Q: How does a binder grip a site where greasy side chains lie among charged and polar ones, covering the first without leaving the second unpaired? The target is a DUF1795 domain-containing protein from a candidate division Zixibacteria bacterium, and the binder is a nanobody, numbered sequentially.

Target: MVETNNQFVLRLPEGWEDQTAYTFMGPEVNGQRHMLNLVIDRNLSDTDLREFALDRIQPLQDALAGIETLKEEERSLPSGVAAYEWVYKWVPAPGQVIFKKNLYLIIGKQGYTFAATFTKQTFKTIGVEVDRMIESFVPGE

Starting binder: EVQLVESGGGLVQTGDSLRLSCAASGSMSFIEAEAWFRQAPGKQRELVARVFSSGITGYADFAKVRFTISRDTAKQTVYLQMSSLRPEDTAVYYCAVIGAVGAYWGQGTQVTVSS

In silico complex, binder last:
Amino acid sequence: MVETNNQFVLRLPEGWEDQTAYTFMGPEVNGQRHMLNLVIDRNLSDTDLREFALDRIQPLQDALAGIETLKEEERSLPSGVAAYEWVYKWVPAPGQVIFKKNLYLIIGKQGYTFAATFTKQTFKTIGVEVDRMIESFVPGE
Amino acid sequence: EVQLVESGGGLVQTGDSLRLSCAASGSMSFIEAEAWFRQAPGKQRELVARVFSSGITGYADFAKVRFTISRDTAKQTVYLQMSSLRPEDTAVYYCAVIGAVGAYWGQGTQVTVSS
């Protein structure tokens, strides 16, 4: 594994918000490029992990209609950080099965949402790599 | 943040056509699908149609013949063309955008079909 290095500063005028999102590109398998996406919600007013996760899960469940939750639970990462994990299967079209891993965590007043998409073939292979990537997470400063 | 604004709803008569629009503003990175849903009074919200980033479309059974979803990528707008409207199509119509990490919903536009 190699470490990411995202050290920079931009100054934002009043009324501009930092909505930086990260995409980490992985291998292509059978025409499917794999990615891990990370979104950061800054300056949370409420740091309840379960509420943070459910507020983000519910709109997806409403939009995806007919998904199958495979796992939904709180757990501790190896670092000791509490996380909320949601793993689900989605069939957007006949013969197209998509597996998703979402993980939510809060450090201080910052909320982190990790999301990755897999095929049936890659869920147990690239999915394990993504688990280890997320488990290696250490927030900057 | 993505904001979705639906328009084109209104009161029409049985047999009329309407075209609903969903205009998106803000960052639209990593869109997987866009969809229209509807919710009639006292009923659960139901999928009407969706279009995937690939261009593949899907429709609920009631919509397959009478409704068409389309996308104008340059305008960041998704349309629902509804024809041969019936009183049972009366509902609030919602647009949704499904991204890699979450989903965004519009506030809805009312469609009322009188007999």

A: It has to match both shape and polarity. Here the binder's CDR3 lies across target strands and a helix, while CDR2 meets target W90 and P92. All structures and binding effects discussed here are computed, not observed.

Q: The starting binder is the current lead. Would R50K/A100S count as affinity maturation?

A: No, predicted affinity erodes. R50 in CDR2 grazes target L64, W90 and P92, and A100 in CDR3 rests on target N37. The substitutions shorten one side chain and add a hydroxyl to the other, but the variant has no reliable pose to show which matters.

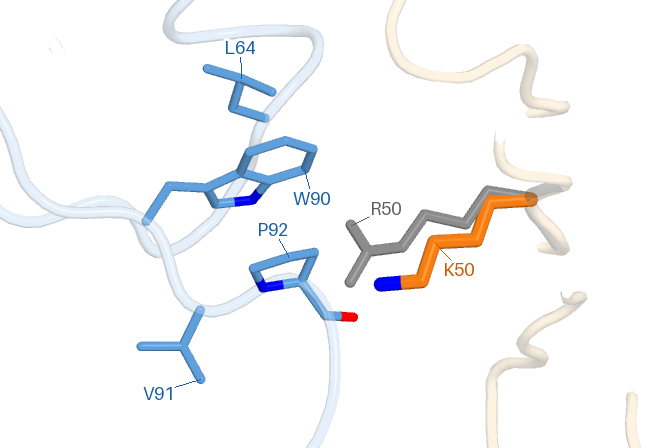
R50K, overlaid on the earlier pose near target L64, W90 and P92, with the old side chain gray, the new one orange and target residues blue. Each close-up shows one of several predicted models, with close polar atoms joined by dashes; the text follows the consensus of the predictions, so the two can differ.

Q: True or false: F30I/I98F binds less tightly than the current lead.

A: True, far less tightly by prediction. F30 in CDR1 lies against target T23, and I98 in CDR3 against target A63 and L64. Both stay hydrophobic, so shape may be the problem, though the new placement is uncertain.

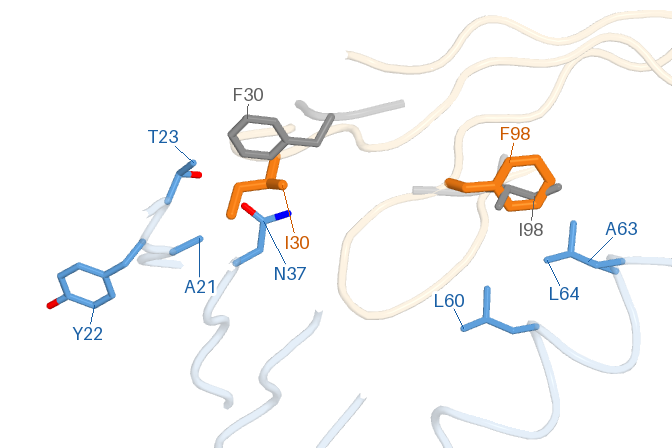
F30I/I98F near target T23, A63 and L64.

Q: What would you anticipate from V101I/A103V?

A: A large predicted decline. In CDR3, V101 fits against target N37, V39 and A115, and A103 against target P59 and L60. Extra bulk may crowd these spots, but no dependable pose confirms it.

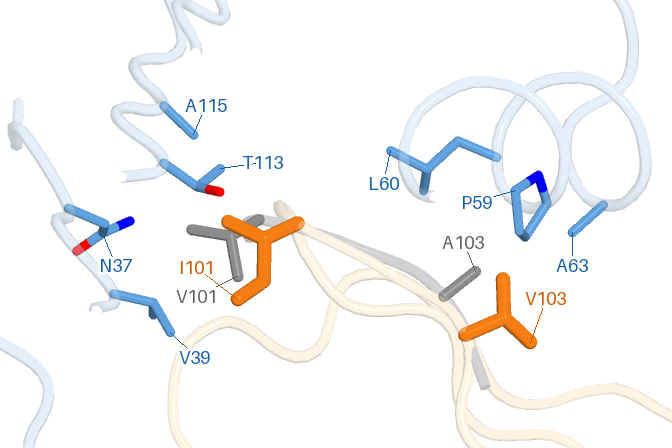
V101I/A103V near target N37, V39, P59 and L60.

Q: Could E32K/G102L boost binding?

A: No, it likely reduces it sharply. E32 in CDR1 forms a salt bridge with target K100, which lysine would be expected to repel. G102 in CDR3 only brushes target L60, and with the pose unresolved, leucine's part is unknown.

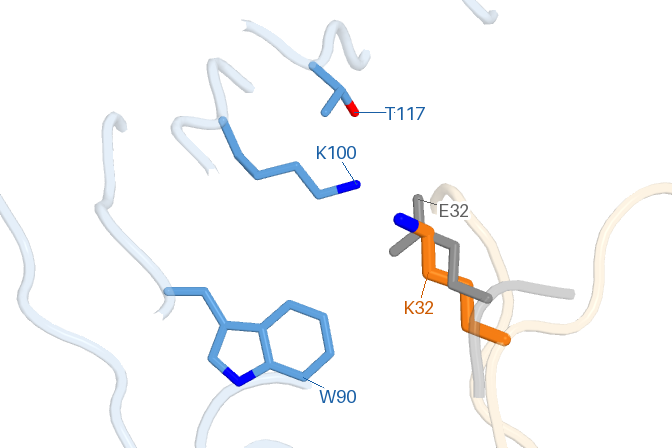
E32K near target W90 and K100.

Q: Tell me plainly, does F52R/A100V help or harm?

A: It harms predicted binding badly. F52 in CDR2 covers target W90 and P92, a nonpolar surface that may suit arginine poorly, while valine adds branching beside target N37. No convincing complex emerges.

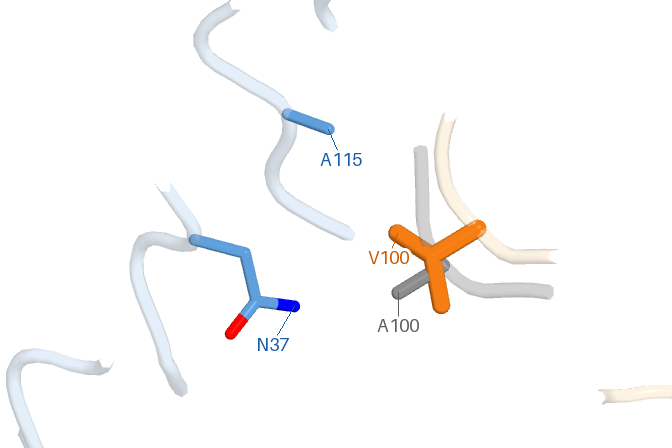
A100V near target N37 and A115.

Q: Would F30H/R50I mature affinity?

A: No, computed affinity falls. The ring that lay on target T23 becomes more polar, and the long arginine near target W90 becomes short and branched. Their new contacts cannot be assigned.

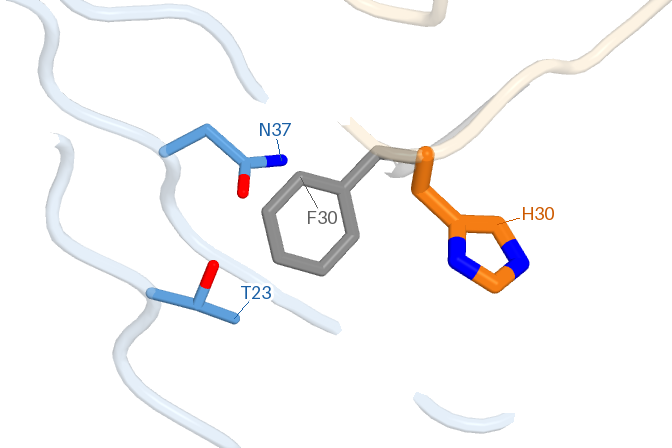
F30H, overlaid on the earlier pose near target T23 and N37.

Q: True or false: E32W/A103L weakens binding.

A: True, and the predicted loss is large. Again the acid facing target K100 goes, and the alanine against target P59 and L60 grows. Either could explain why no clear pose forms.

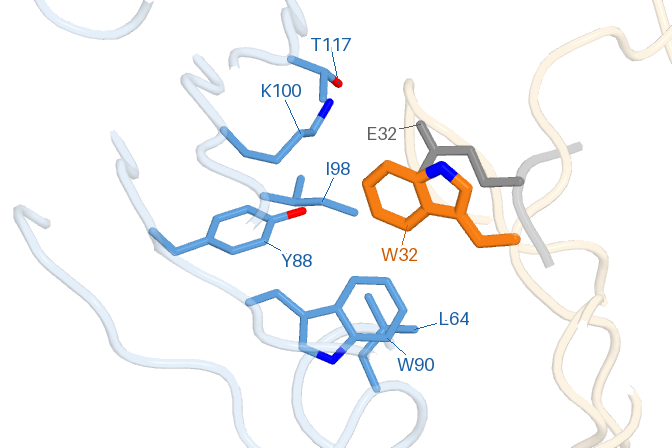
E32W near target W90 and K100.

Q: What do you expect from G58V/G102Y?

A: A predicted improvement, making this the current lead. Where glycine grazed target L60, Y102 lies against target V39 and R56 and hydrogen bonds to target D41, apparently suiting a mixed patch. V58 in CDR2 adds only light contact with target P92 and A93, though neither substitution is isolated.

Binder F30 also moves from target T23 to N37 and V39, binder R50 hydrogen bonds to the target A63 backbone, and binder V101 leaves target N37 and A115.

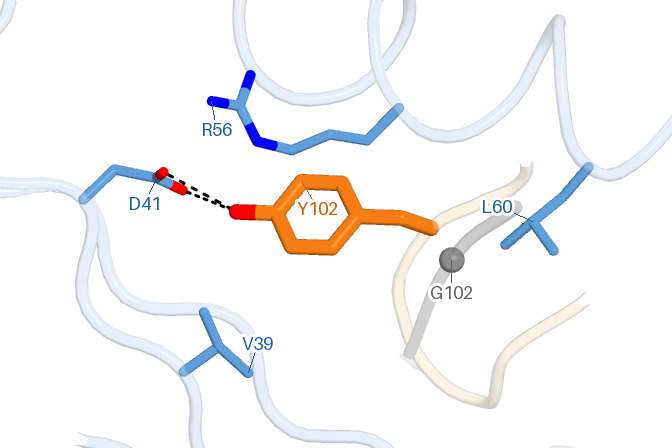
G102Y near target V39, D41, R56 and L60.

Q: Could R50V/F52R strengthen binding?

A: No, it likely weakens it. V50 loses arginine's hydrogen bond and its contact with target W90. R52 leaves target W90 and P92, merely skimming target Q96 and I98. A salt bridge from binder R45 to target D62 also disappears.

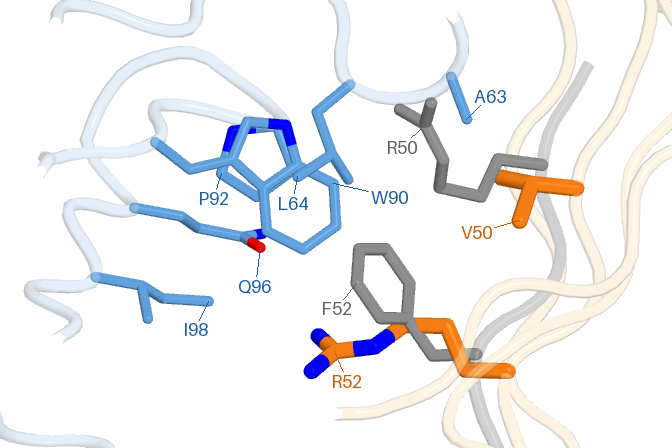
R50V/F52R near target A63, W90, P92 and Q96.

Q: Does R50I/A100Y help or harm?

A: It does heavy harm, by prediction, and leaves no trustworthy pose. Isoleucine cannot make R50's side-chain hydrogen bond to target A63. Tyrosine may be too large where A100 sits loosely among target N37, K100 and A115.

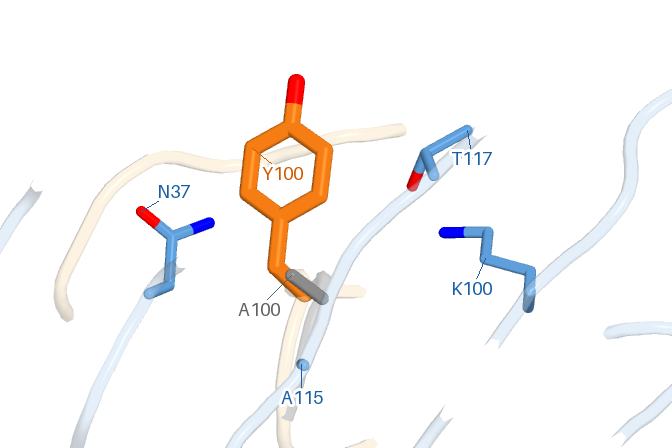
A100Y, overlaid on the earlier pose near target N37, K100 and A115.

Q: Is A96I/Y102D affinity-maturing?

A: No, modelled affinity drops steeply. Position 96, at the base of CDR3, grazes target A63 either way. D102 gives up tyrosine's contacts with target V39, R56 and D41, and D41 may repel it. Binder F30 also slips from target A21, N37 and V39 to M35.

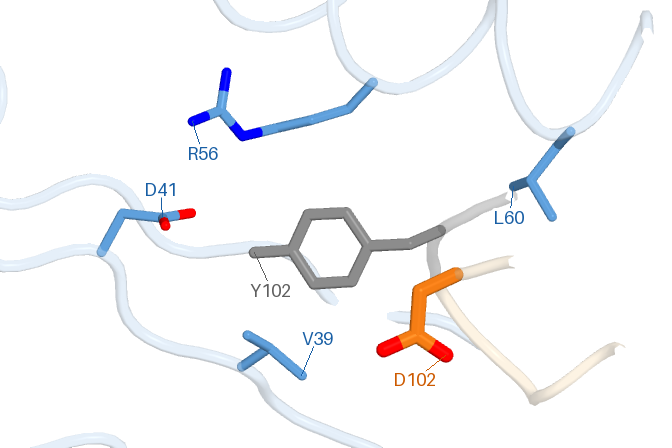
Y102D near target V39, D41, R56 and L60.

Q: True or false: V101Y/A103V binds less tightly than the current lead.

A: True, much less tightly in the prediction, with no settled pose. V101 nestles against target V39 and T113, and A103 against target P59 and L60. Space there seems limited, although each enlargement comes paired with another substitution.

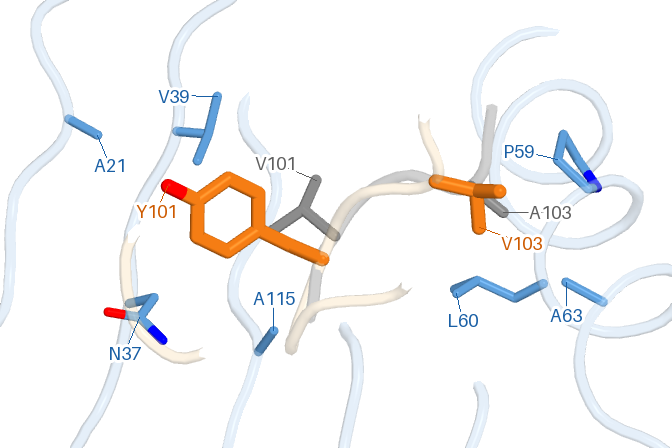
V101Y/A103V near target V39, P59 and L60.

Q: What would you anticipate from S29R/A100D?

A: Better predicted binding, and both substitutions join the current lead. S29 in CDR1 had no lasting contact, whereas R29 reaches target Q19 and hydrogen bonds to its side chain and backbone. D100 replaces alanine's loose fit, hydrogen bonding to target N37, making a backbone hydrogen bond with target N102 and touching target A115. Both plausibly satisfy polar groups, so the credit cannot be divided.

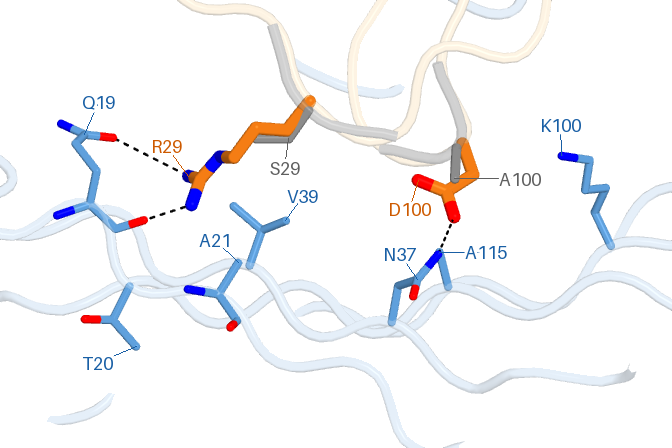
S29R/A100D near target Q19, N37 and A115.

Q: Could R29F/F30N boost binding?

A: No, binding likely stays about level, and the current lead stands. The hydrogen bonds to target Q19 go, and N30 only brushes target N37. However, F29 takes over F30's place on target A21, N37 and V39, suggesting that either position can supply the ring.

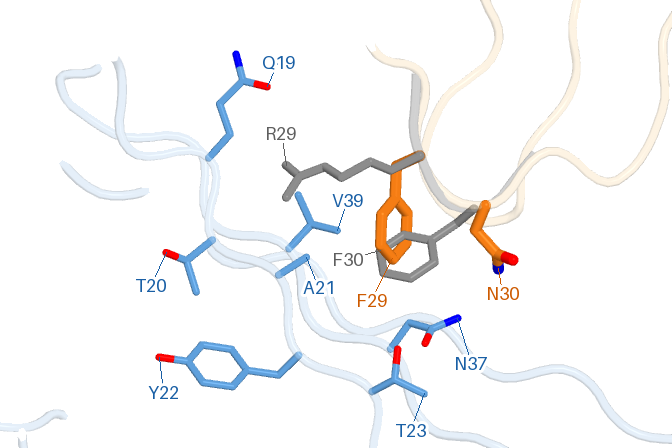
R29F/F30N near target Q19, A21, N37 and V39.

Q: Plainly, does R29G/R50S help or harm?

A: It harms predicted binding. Neither small residue holds on to the target, so the arginines' contacts with target Q19, A63 and W90 vanish. Binder F30 also loses its patch, perhaps because glycine loosens CDR1.

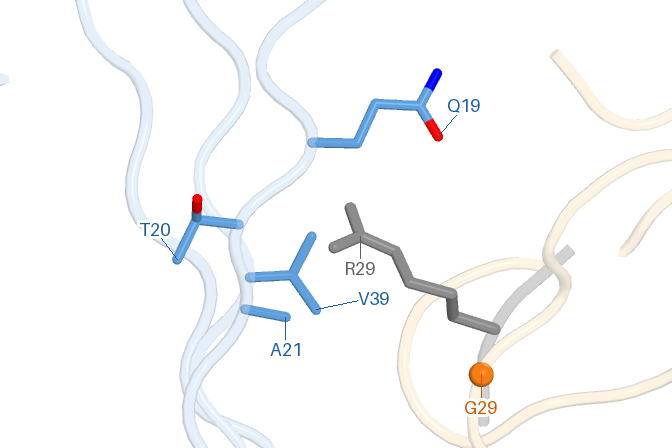
R29G near target Q19, A21 and V39.

Q: Would F30Q/R50W mature affinity?

A: No, expected affinity erodes severely. Q30 keeps target N37 but loses A21 and V39. W50 lies against target A63, L64 and W90, yet lacks arginine's backbone hydrogen bond. Its added nonpolar contact apparently cannot offset these losses.

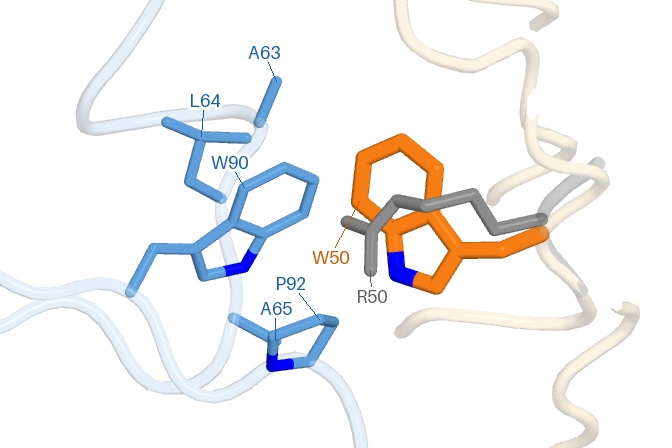
R50W near target A63, L64 and W90.

Q: True or false: F30I/Y102H loosens binding.

A: True, according to the prediction. I30 leaves target A21, N37 and V39, and the shorter H102 only grazes target D41, R56 and L60, without tyrosine's hydrogen bond. Binder R29 shifts toward target V39, losing its bond to the Q19 backbone, while binder R50 and D100 also shed contacts.

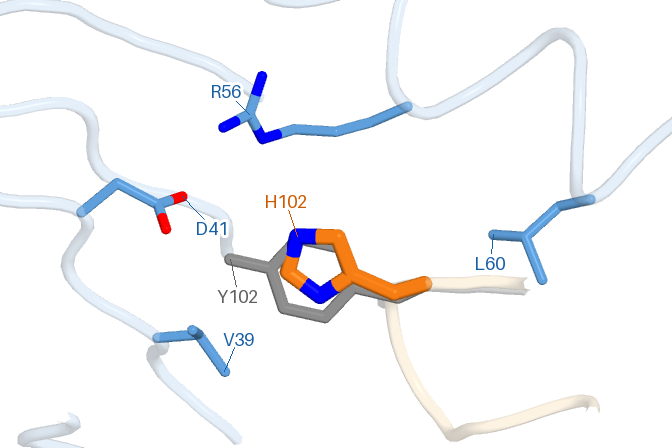
Y102H near target V39, D41, R56 and L60.

Q: What do you expect from F52L/I56L?

A: A predicted gain, so it becomes the current lead. L52 keeps target P92 but releases W90, and position 56 in CDR2 skims target Q96 either way. Binder R50 now lies against target P92 and moves its hydrogen bond from the A63 backbone to that of P92, while framework L47 meets target A65. The smaller leucine at 52 may let these neighbors settle, but the contacts do not establish that.

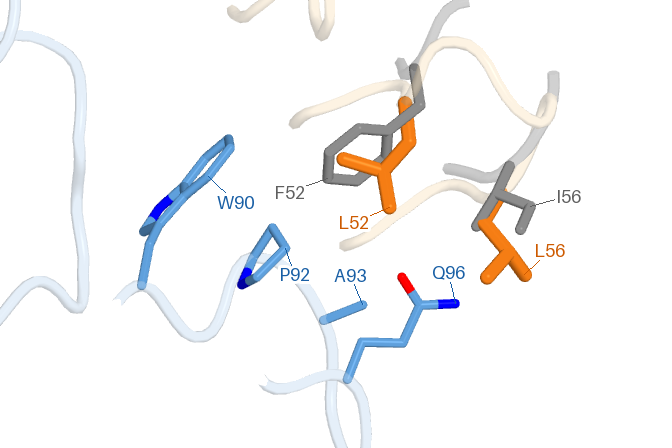
F52L/I56L near target W90, P92 and Q96.

Q: Which design is best overall?

A: That one, which carries S29R/F52L/I56L/G58V/A100D/G102Y. It has a confidently modelled interface and is predicted to bind far better than the start.

Final binder: EVQLVESGGGLVQTGDSLRLSCAASGSMRFIEAEAWFRQAPGKQRELVARVLSSGLTVYADFAKVRFTISRDTAKQTVYLQMSSLRPEDTAVYYCAVIGDVYAYWGQGTQVTVSS

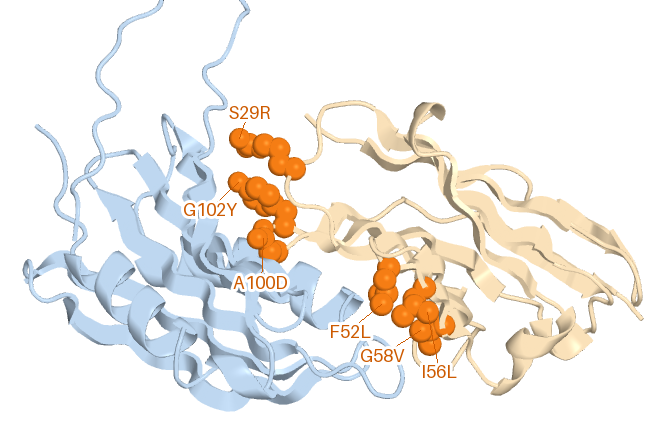
The whole final complex, target pale blue and binder pale orange, with side chains that differ from the start as orange spheres.

Q: What does this target want from a binder?

A: The predictions favor a CDR3 with aspartate at 100 for target N37, tyrosine at 102 spanning target V39, R56 and D41, and compact V101 and A103. Binder I98, with framework F37, L47 and W105, covers the target's stretch from P59 to A65.

In CDR1 they favor an acid at 32 for target K100 and a phenylalanine over target A21, N37 and V39, at 30 with R29 reaching target Q19, or about equally at 29. In CDR2 they favor arginine at 50, hydrogen bonding to target backbone, with nonpolar L52 and V58 against target P92 and A93.

They disfavor replacing R50, E32 or Y102, enlarging 101 or 103, putting arginine at 52, and leaving CDR1 without its phenylalanine. Because every round pairs substitutions, each single-position preference remains an inference.